A glutamate on a short run of helix, with alanines beside it and arginines nearby, is the most distinctive residue of this site. It belongs to the target, 2-amino-4-hydroxy-6-hydroxymethyldihydropteridine pyrophosphokinase from Gemmatimonadota, against which variants of an 84-residue minibinder were ranked. Every structure and every effect on binding described here was computed, and none was measured.

Target sequence: MSTRVTGASRTLSDSIAPVRDVAYIALGSNLGDRAAHLAAGRAALEALPDSRILALSKVEETLPLDESPQEPYLNQMVALDTTLAPRQLLEALLDIERAEGRVRSTRWAPRTLDLDIVKFEEQTVREPDFVVPHPELPNRDFWRRELAEVRVTR

Starting binder: MKNPKEKLAEVIGEEAKNEEEAKELGEKIKKKLGADSLEMKPVKVGDSESVDYFYFYFEKDGDYAIVELSAKEKKVVAWGYKEK

Predicted starting complex, target first:
């Protein structure tokens, strides 16, 4: 019985399941070879399971706010197409940060690469240890500029 | 891949002036790694009119290696490696 003949082609936008998502990931580095750390971060993101970089912002340099003897930050936004859930992506980013710090620095070195989930498509996550969109998005103008460069729309 | 991180570190700075040389470089690295497959993907930054990077993907036995060639600098600038 063909009960759904009146269901002839709905608009694809209404029928598209959210099986793929775009995560917007901010990369930052202010220690060591900052450009190399960003490049390693990009390569590691591209290597994640069932994930692909869709867009990259230009690299932008920003000054630190405190008195720490630090280099300015290099920053870049990545739009990543992925099937990882937000928590899975968070865990993968932490692993990348850890590996980059251990590979390029002393045994006890601080992280040399920061990876932050700034936005995850239209999702909101509000957990004690994990908030999306990132709570600093309203306070970091360079993230908003870079996000605008890489924002993927249908 | 045998000693992949050491081999990948050795390709930093290898030169390729254009897409044809990038393809040749990719094949050279594939042989060096002993990889089963190679794919090359051009990548643009923002609204750039030209390619900014060439990404090379190498696979063997579930392991993956990524190499990034800067089109501006005309040389390999980064690598990534993921074990299965």
């Amino acid at each position: 019985m063909s009960t759904r003949v009146t269901g002839a082609s709905r608009t694809l936008s209404d029928s598209i399941a959210p099986v793929r998502d775009v995560a917007y990931i901010a990369l930052g580095s202010n220690l060591g070879d900052r450009a190399a750390h960003l490049a390693a971060g990009r390569a590691a993101l591209e290597a994640l399971p069932d994930s692909r970089i869709l867009a990259l912002s230009k690299v932008e340099e920003t000054l630190p706010l405190d008195e720490s003897p630090q280099e300015p930050y290099l920053n870049q936004m990545v739009a990543l197409d992925t099937t990882l859930a937000p928590r899975q992506l968070l865990e993968a980013l932490l692993d990348i940060e850890r590996a980059e710090g251990r590979v390029r620095s002393t045994r006890w070195a601080p992280r040399t690469l920061d990876l932050d989930i700034v936005k995850f498509e239209e999702q909101t996550v509000r957990e004690p240890d994990f908030v999306v969109p990132h709570p600093e998005l309203p306070n970091r103008d360079f993230w908003r500029r870079e996000l605008a460069e890489v924002r993927v729309t249908r | 891949m045998k000693n992949p991180k050491e081999k990948l570190a050795e390709v930093i700075g290898e030169e390729a002036k254009n897409e044809e040389e990038a393809k040749e470089l990719g094949e050279k690295i594939k042989k060096k790694l002993g990889a089963d497959s190679l794919e090359m993907k051009p990548v643009k930054v923002g609204d750039s009119e030209s390619v900014d990077y060439f990404y090379f993907y190498f696979e063997k036995d579930g392991d993956y290696a990524i190499v990034e060639l800067s089109a501006k600098e005309k040389k390999v600038v980064a690598w990534g490696y993921k074990e299965k």

In the starting model, the binder laid a four-stranded sheet across that helix. The glutamate, target Glu46, met binder Lys41, Tyr55, Tyr57 and Ile66. Binder Glu68 paired with target Arg42, and a binder loop reached over to target Leu56. Each step was compared with the baseline, meaning the best design up to that point.

Changing binder Val45 to Ile was a predicted loss for binding. The valine sat in that loop, against target Leu56, Ser57 and Lys58. Isoleucine keeps the branched shape and adds just one carbon, so space may have been limited there, but the variant could not be placed reliably enough to tell. Valine stayed.

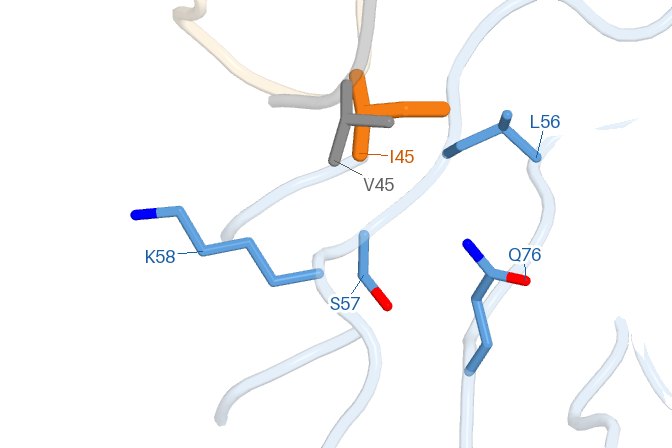
Binder Val45 to Ile, overlaid on the earlier pose, with the old side chain in gray, the new one in orange, and target Leu56, Ser57, Lys58 and Gln76 in blue. Here and below, any dashes link polar atoms that lie close in one sampled model; the discussion ignores those that don't recur across predictions.

With binder Tyr57 changed to Phe, recognition of the target was expected to deteriorate. This second-strand tyrosine both leaned on target Glu46 and hydrogen-bonded to it. Phenylalanine retains the ring but lacks the hydroxyl, which makes the missing bond the likely cost, although the variant's own contacts were uncertain. The baseline kept its tyrosine.

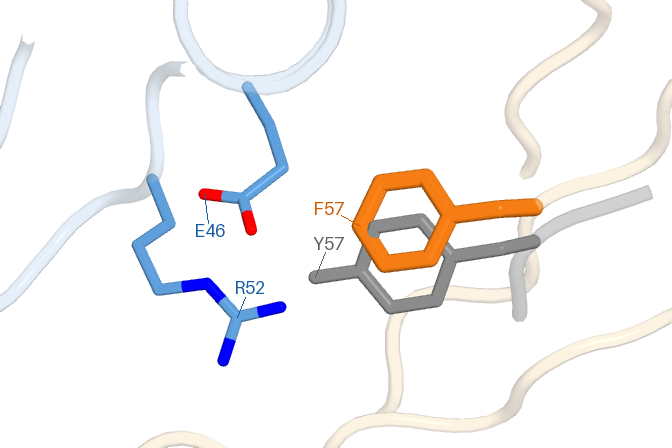
Binder Tyr57 to Phe, with target Glu46 and Arg52.

The computed effect of changing binder Ala78 to Phe was negative. From the fourth strand, the alanine's methyl group touched target Ala39, whereas the variant had no dependable docked arrangement. Where alanine meets alanine the backbones lie close together, and there was probably no room for an aromatic ring. The change was dropped.

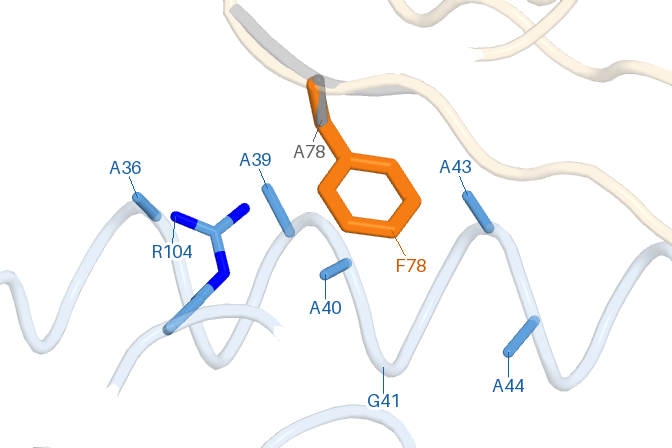
Binder Ala78 to Phe, overlaid on the earlier pose, with nearby target residues including Ala36, Ala39, Ala40 and Ala43.

Changing binder Lys41 to Gln destabilized the modelled complex. The lysine, on the first strand, had formed a salt bridge with target Glu46. No trustworthy contacts emerged for the glutamine, but a shorter, neutral side chain would plausibly be a poorer partner for a carboxylate. The baseline was unchanged.

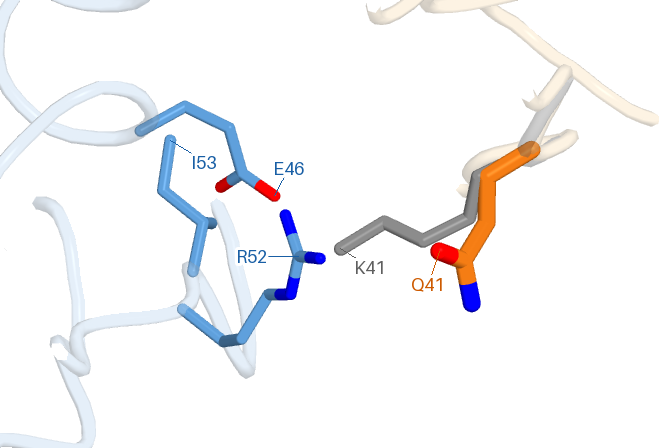
Binder Lys41 to Gln, overlaid on the earlier pose, with target Glu46, Arg52 and Ile53.

As for Glu68 to Thr, the binder ended up with worse predicted binding, so the glutamate remained. It had reached from the third strand to make a salt bridge with target Arg42. Threonine has neither the charge nor the length for that pairing, which may be why the model could not settle on a placement.

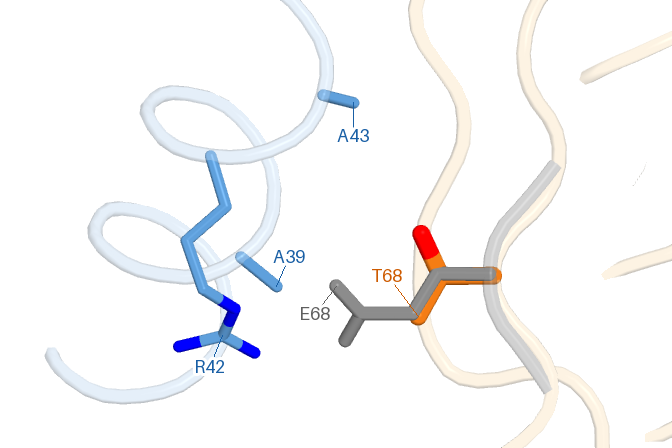
Binder Glu68 to Thr, overlaid on the earlier pose, with target Ala39, Arg42 and Ala43.

The variant with binder Gly80 changed to Tyr seemed, by prediction, to bind less strongly than the baseline. This fourth-strand glycine only grazed target Ala43, and the tyrosine variant's position on the target was unclear. A glycine at an interface can look like a hole to fill, but the gap here may have been too shallow for so large a residue. Glycine was retained.

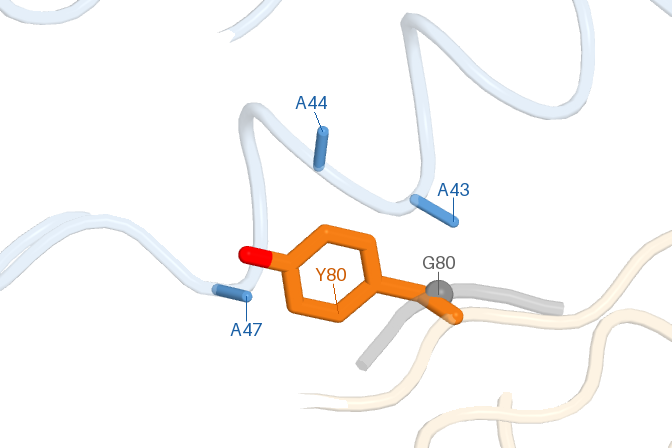
Binder Gly80 to Tyr, with target Ala43, Ala44 and Ala47.

Binder Ile66 to Tyr came out as a loss for computed binding and was set aside. The isoleucine, on the third strand, rested against target Glu46 and Ala47. The variant gave no reliable complex, and my reading is that a long, rigid ring was hard to accommodate between sheet and helix.

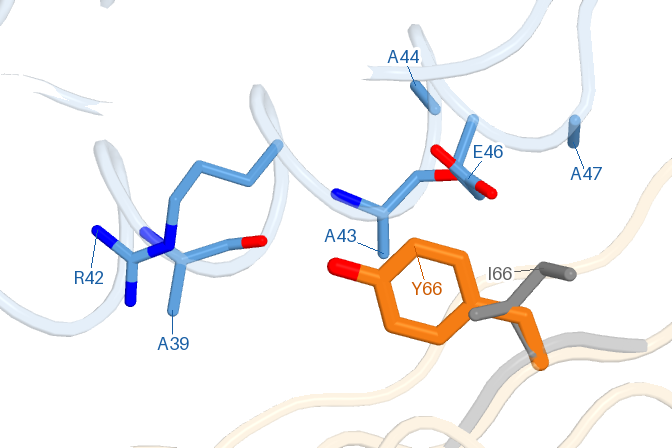
Binder Ile66 to Tyr, overlaid on the earlier pose, with target residues including Arg42, Ala43, Glu46 and Ala47.

With binder Lys41 changed to Arg, recognition of the target was predicted to improve greatly. Arginine preserved the salt bridge with target Glu46, added a hydrogen bond to the backbone of target Ile53, and lay against target Arg52. That brought two positive charges close together, but flat guanidinium groups can tolerate such proximity, especially with a carboxylate nearby. Arginine's ability to serve several partners at once probably outweighed any repulsion. This variant became the baseline.

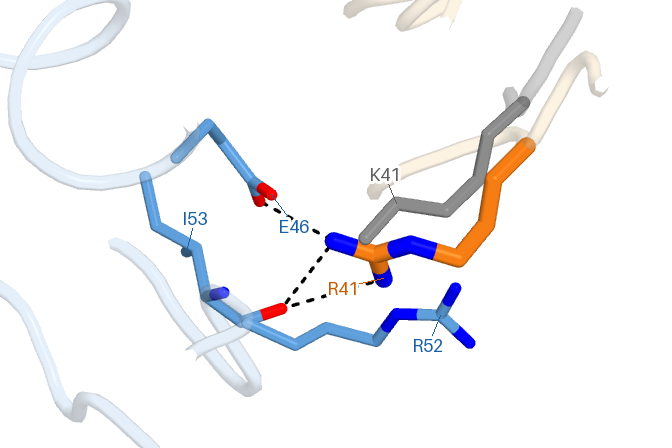
Binder Lys41 to Arg, with target Glu46, Arg52 and Ile53.

The effect of binder Arg41 to Val on modelled binding was strongly negative. Valine generally suits a strand, but its short, nonpolar side chain can supply neither the salt bridge to target Glu46 nor the hydrogen bond to target Ile53. Those losses probably explain why no convincing docking remained. Arginine stayed in place.

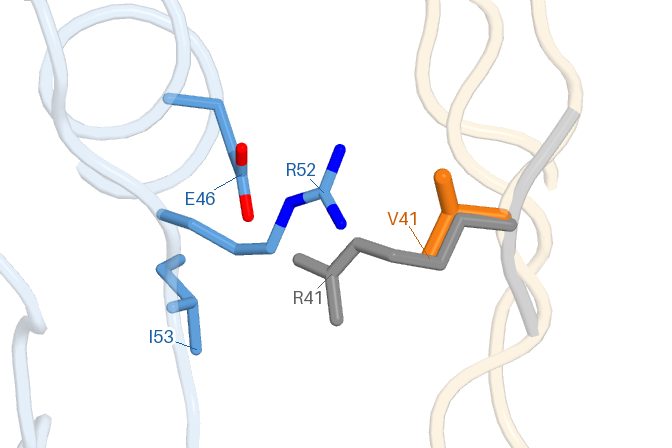
Binder Arg41 to Val, overlaid on the earlier pose, with target Glu46, Arg52 and Ile53.

Changing binder Tyr64 to Lys stabilized the predicted complex by a large margin. The third-strand tyrosine had touched target Ala47 and hydrogen-bonded to the backbone of Ala47 and Leu48. Lysine still touched Ala47, but bonded to the backbone of target Glu46 and Leu48, and elsewhere binder Lys82 came into contact with Ala47. Carbonyl groups left exposed at the end of a helix are good partners for a flexible, positively charged side chain, which may account for the gain. Lys64 joined Arg41 in the baseline.

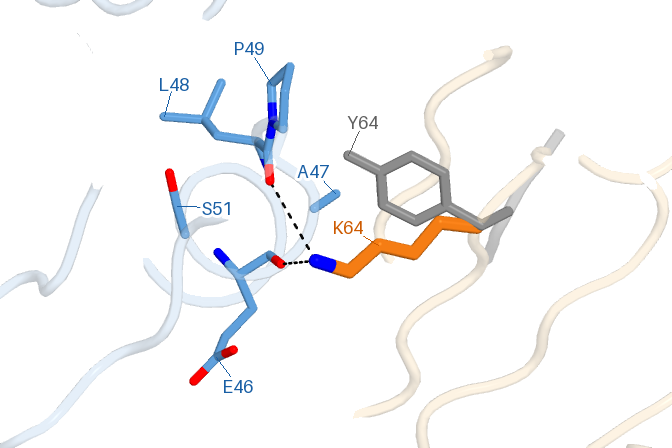
Binder Tyr64 to Lys, with target Glu46, Ala47, Leu48, Pro49 and Ser51.

As for Ile66 to Leu, the binder was computed to bind far worse. The isoleucine's fit against target Glu46 and Ala47 gave way to an uncertain placement. The two residues are the same size, so shape is the likelier issue: leucine branches farther from the backbone and is less inclined to form a strand. The change was not kept.

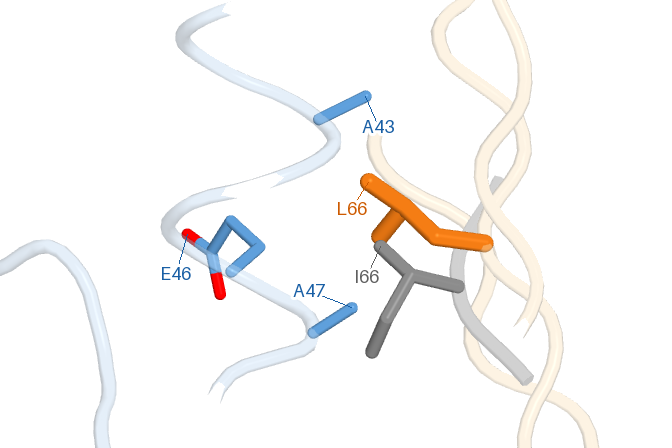
Binder Ile66 to Leu, with target Ala43, Glu46 and Ala47.

The variant with binder Glu39 changed to Trp appeared in the calculations to bind much less strongly than the baseline. This first-strand glutamate had made a salt bridge with target Arg52, and the tryptophan variant could not be docked with any assurance. Besides adding bulk, the change removed a negative charge that may have eased the closeness of binder Arg41 to that same target arginine. Glutamate was retained.

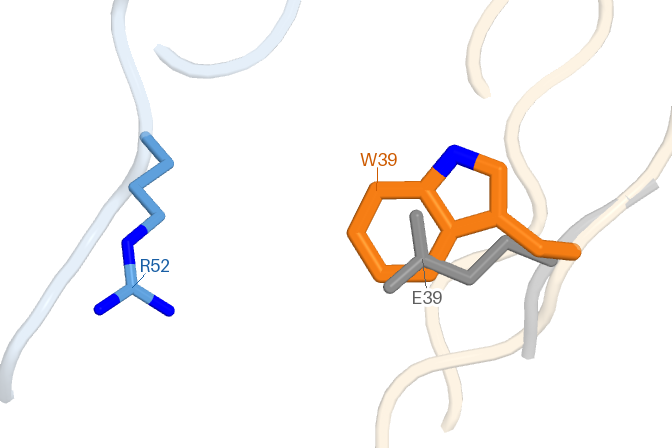
Binder Glu39 to Trp, with target Arg52.

Binder Lys64 to Ser was a large loss for predicted binding. The lysine's bonds to the backbone of target Glu46 and Leu48 disappeared, along with its contact with Ala47. Serine found no lasting partner on the target, and the binder shifted position. Serine can donate a hydrogen bond too, but it was presumably too short to deliver one here. The baseline kept lysine.

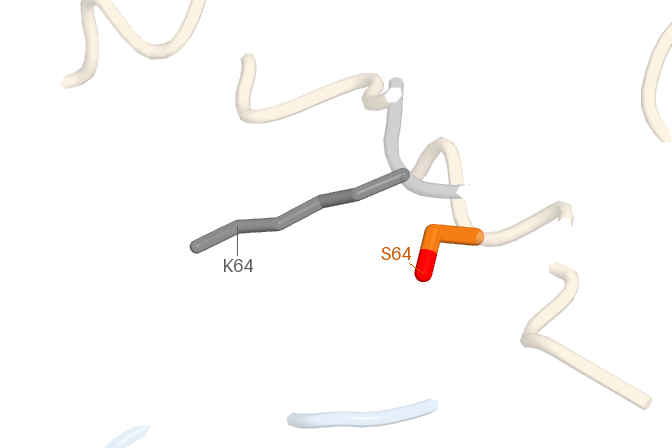
Binder Lys64 to Ser, with the old binder overlaid on the new pose and no target residue near enough to be drawn.

With binder Ala78 changed to Ile, modelled recognition of the target deteriorated sharply. The alanine's contact with target Ala39 had no dependable counterpart in the variant. Since both an aromatic and a branched aliphatic replacement fared worse, limited space is the simplest inference. Alanine stayed.

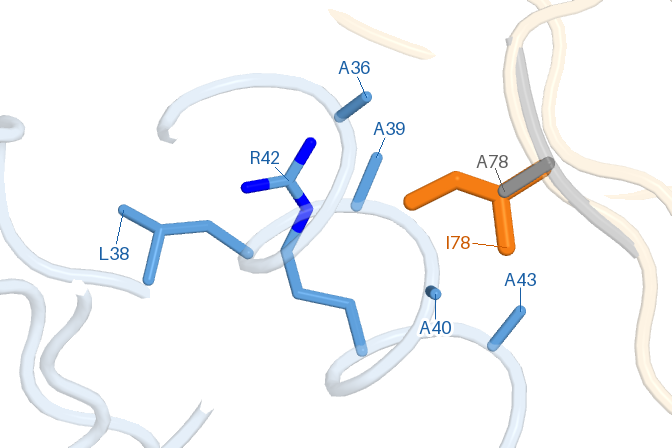
Binder Ala78 to Ile, overlaid on the earlier pose, with target residues including Ala36, Ala39, Arg42 and Ala43.

The predicted effect of binder Ile66 to Val on binding was positive. Valine rested against target Glu46 and Ala47 just as isoleucine had, so the contacts alone do not explain the gain. Taken with the tyrosine and leucine results, it suggests a preference for a compact side chain that branches next to the backbone. Val66 was carried into the baseline.

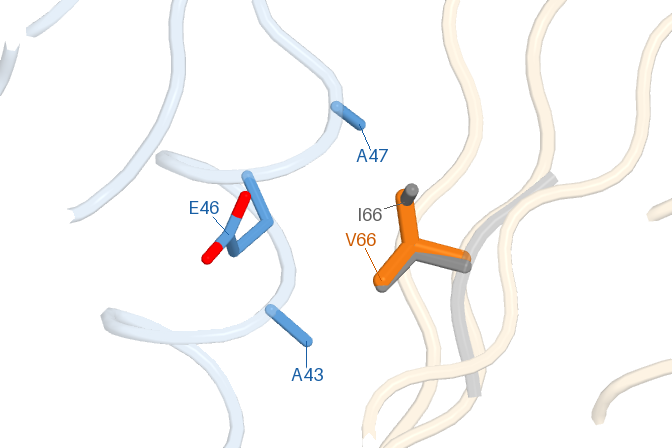
Binder Ile66 to Val, with target Ala43, Glu46 and Ala47.

Changing binder Tyr55 to Gln greatly destabilized the computed complex. From the second strand, glutamine still touched target Glu46 as tyrosine had, and binder Val43 even regained a contact with target Leu56 that it had made in the starting design. The contacts therefore offer no clear explanation. Perhaps the broad, rigid ring covered the surface better, or supported its neighbors in a way that a flexible amide could not. Tyrosine was kept.

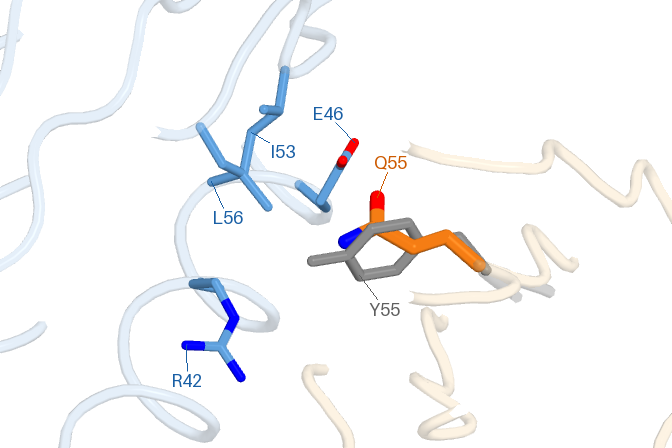
Binder Tyr55 to Gln, with target Arg42, Glu46, Ile53 and Leu56.

The best design overall combined Lys41 to Arg, Tyr64 to Lys and Ile66 to Val. It ranked far above the start in predicted binding, and its interface was modelled with confidence.

Final binder: MKNPKEKLAEVIGEEAKNEEEAKELGEKIKKKLGADSLEMRPVKVGDSESVDYFYFYFEKDGDKAVVELSAKEKKVVAWGYKEK

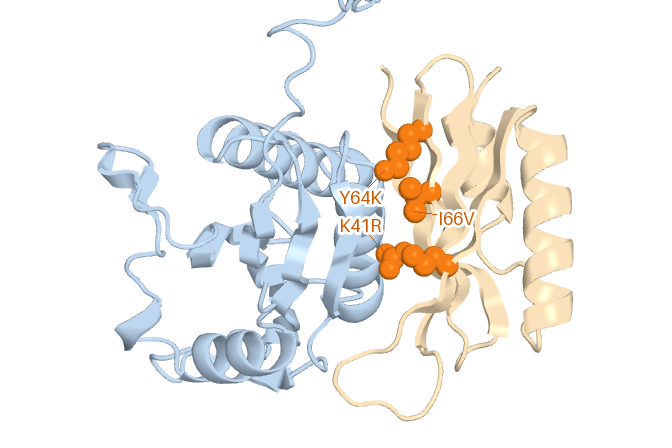
The whole final complex, with the target in pale blue, the binder in pale orange, and the side chains that differ from the start (Arg41, Lys64 and Val66) as orange spheres.

What the predictions favored against this target was a sheet that surrounded Glu46 and also engaged the nearby backbone. On the binder, that meant arginine at 41 for the salt bridge and the bond to target Ile53, tyrosine at 57 for its hydroxyl, tyrosine at 55, and a compact valine at 66. Position 64 did best with lysine, which in the final model reached the backbone of target Glu46, Leu48 and Ser51, while binder Lys82 lay against target Ala47 and Pro49.

Around that center, the predictions favored binder glutamates at 39 and 68, opposite target Arg52 and Arg42 respectively, and valine at 45 against target Leu56 and Lys58. Binder Tyr53 contacted target Arg42 and Leu56, and binder Gly46 made a backbone hydrogen bond with Leu56, though neither binder position was varied. The changes to avoid, on this evidence, were removing a salt-bridge partner, shortening the long side chains at 41 and 64, moving the branch point at 66, and adding bulk at 45, 66, 78 or 80. Opposite the alanine-rich face of the helix, the models preferred small side chains.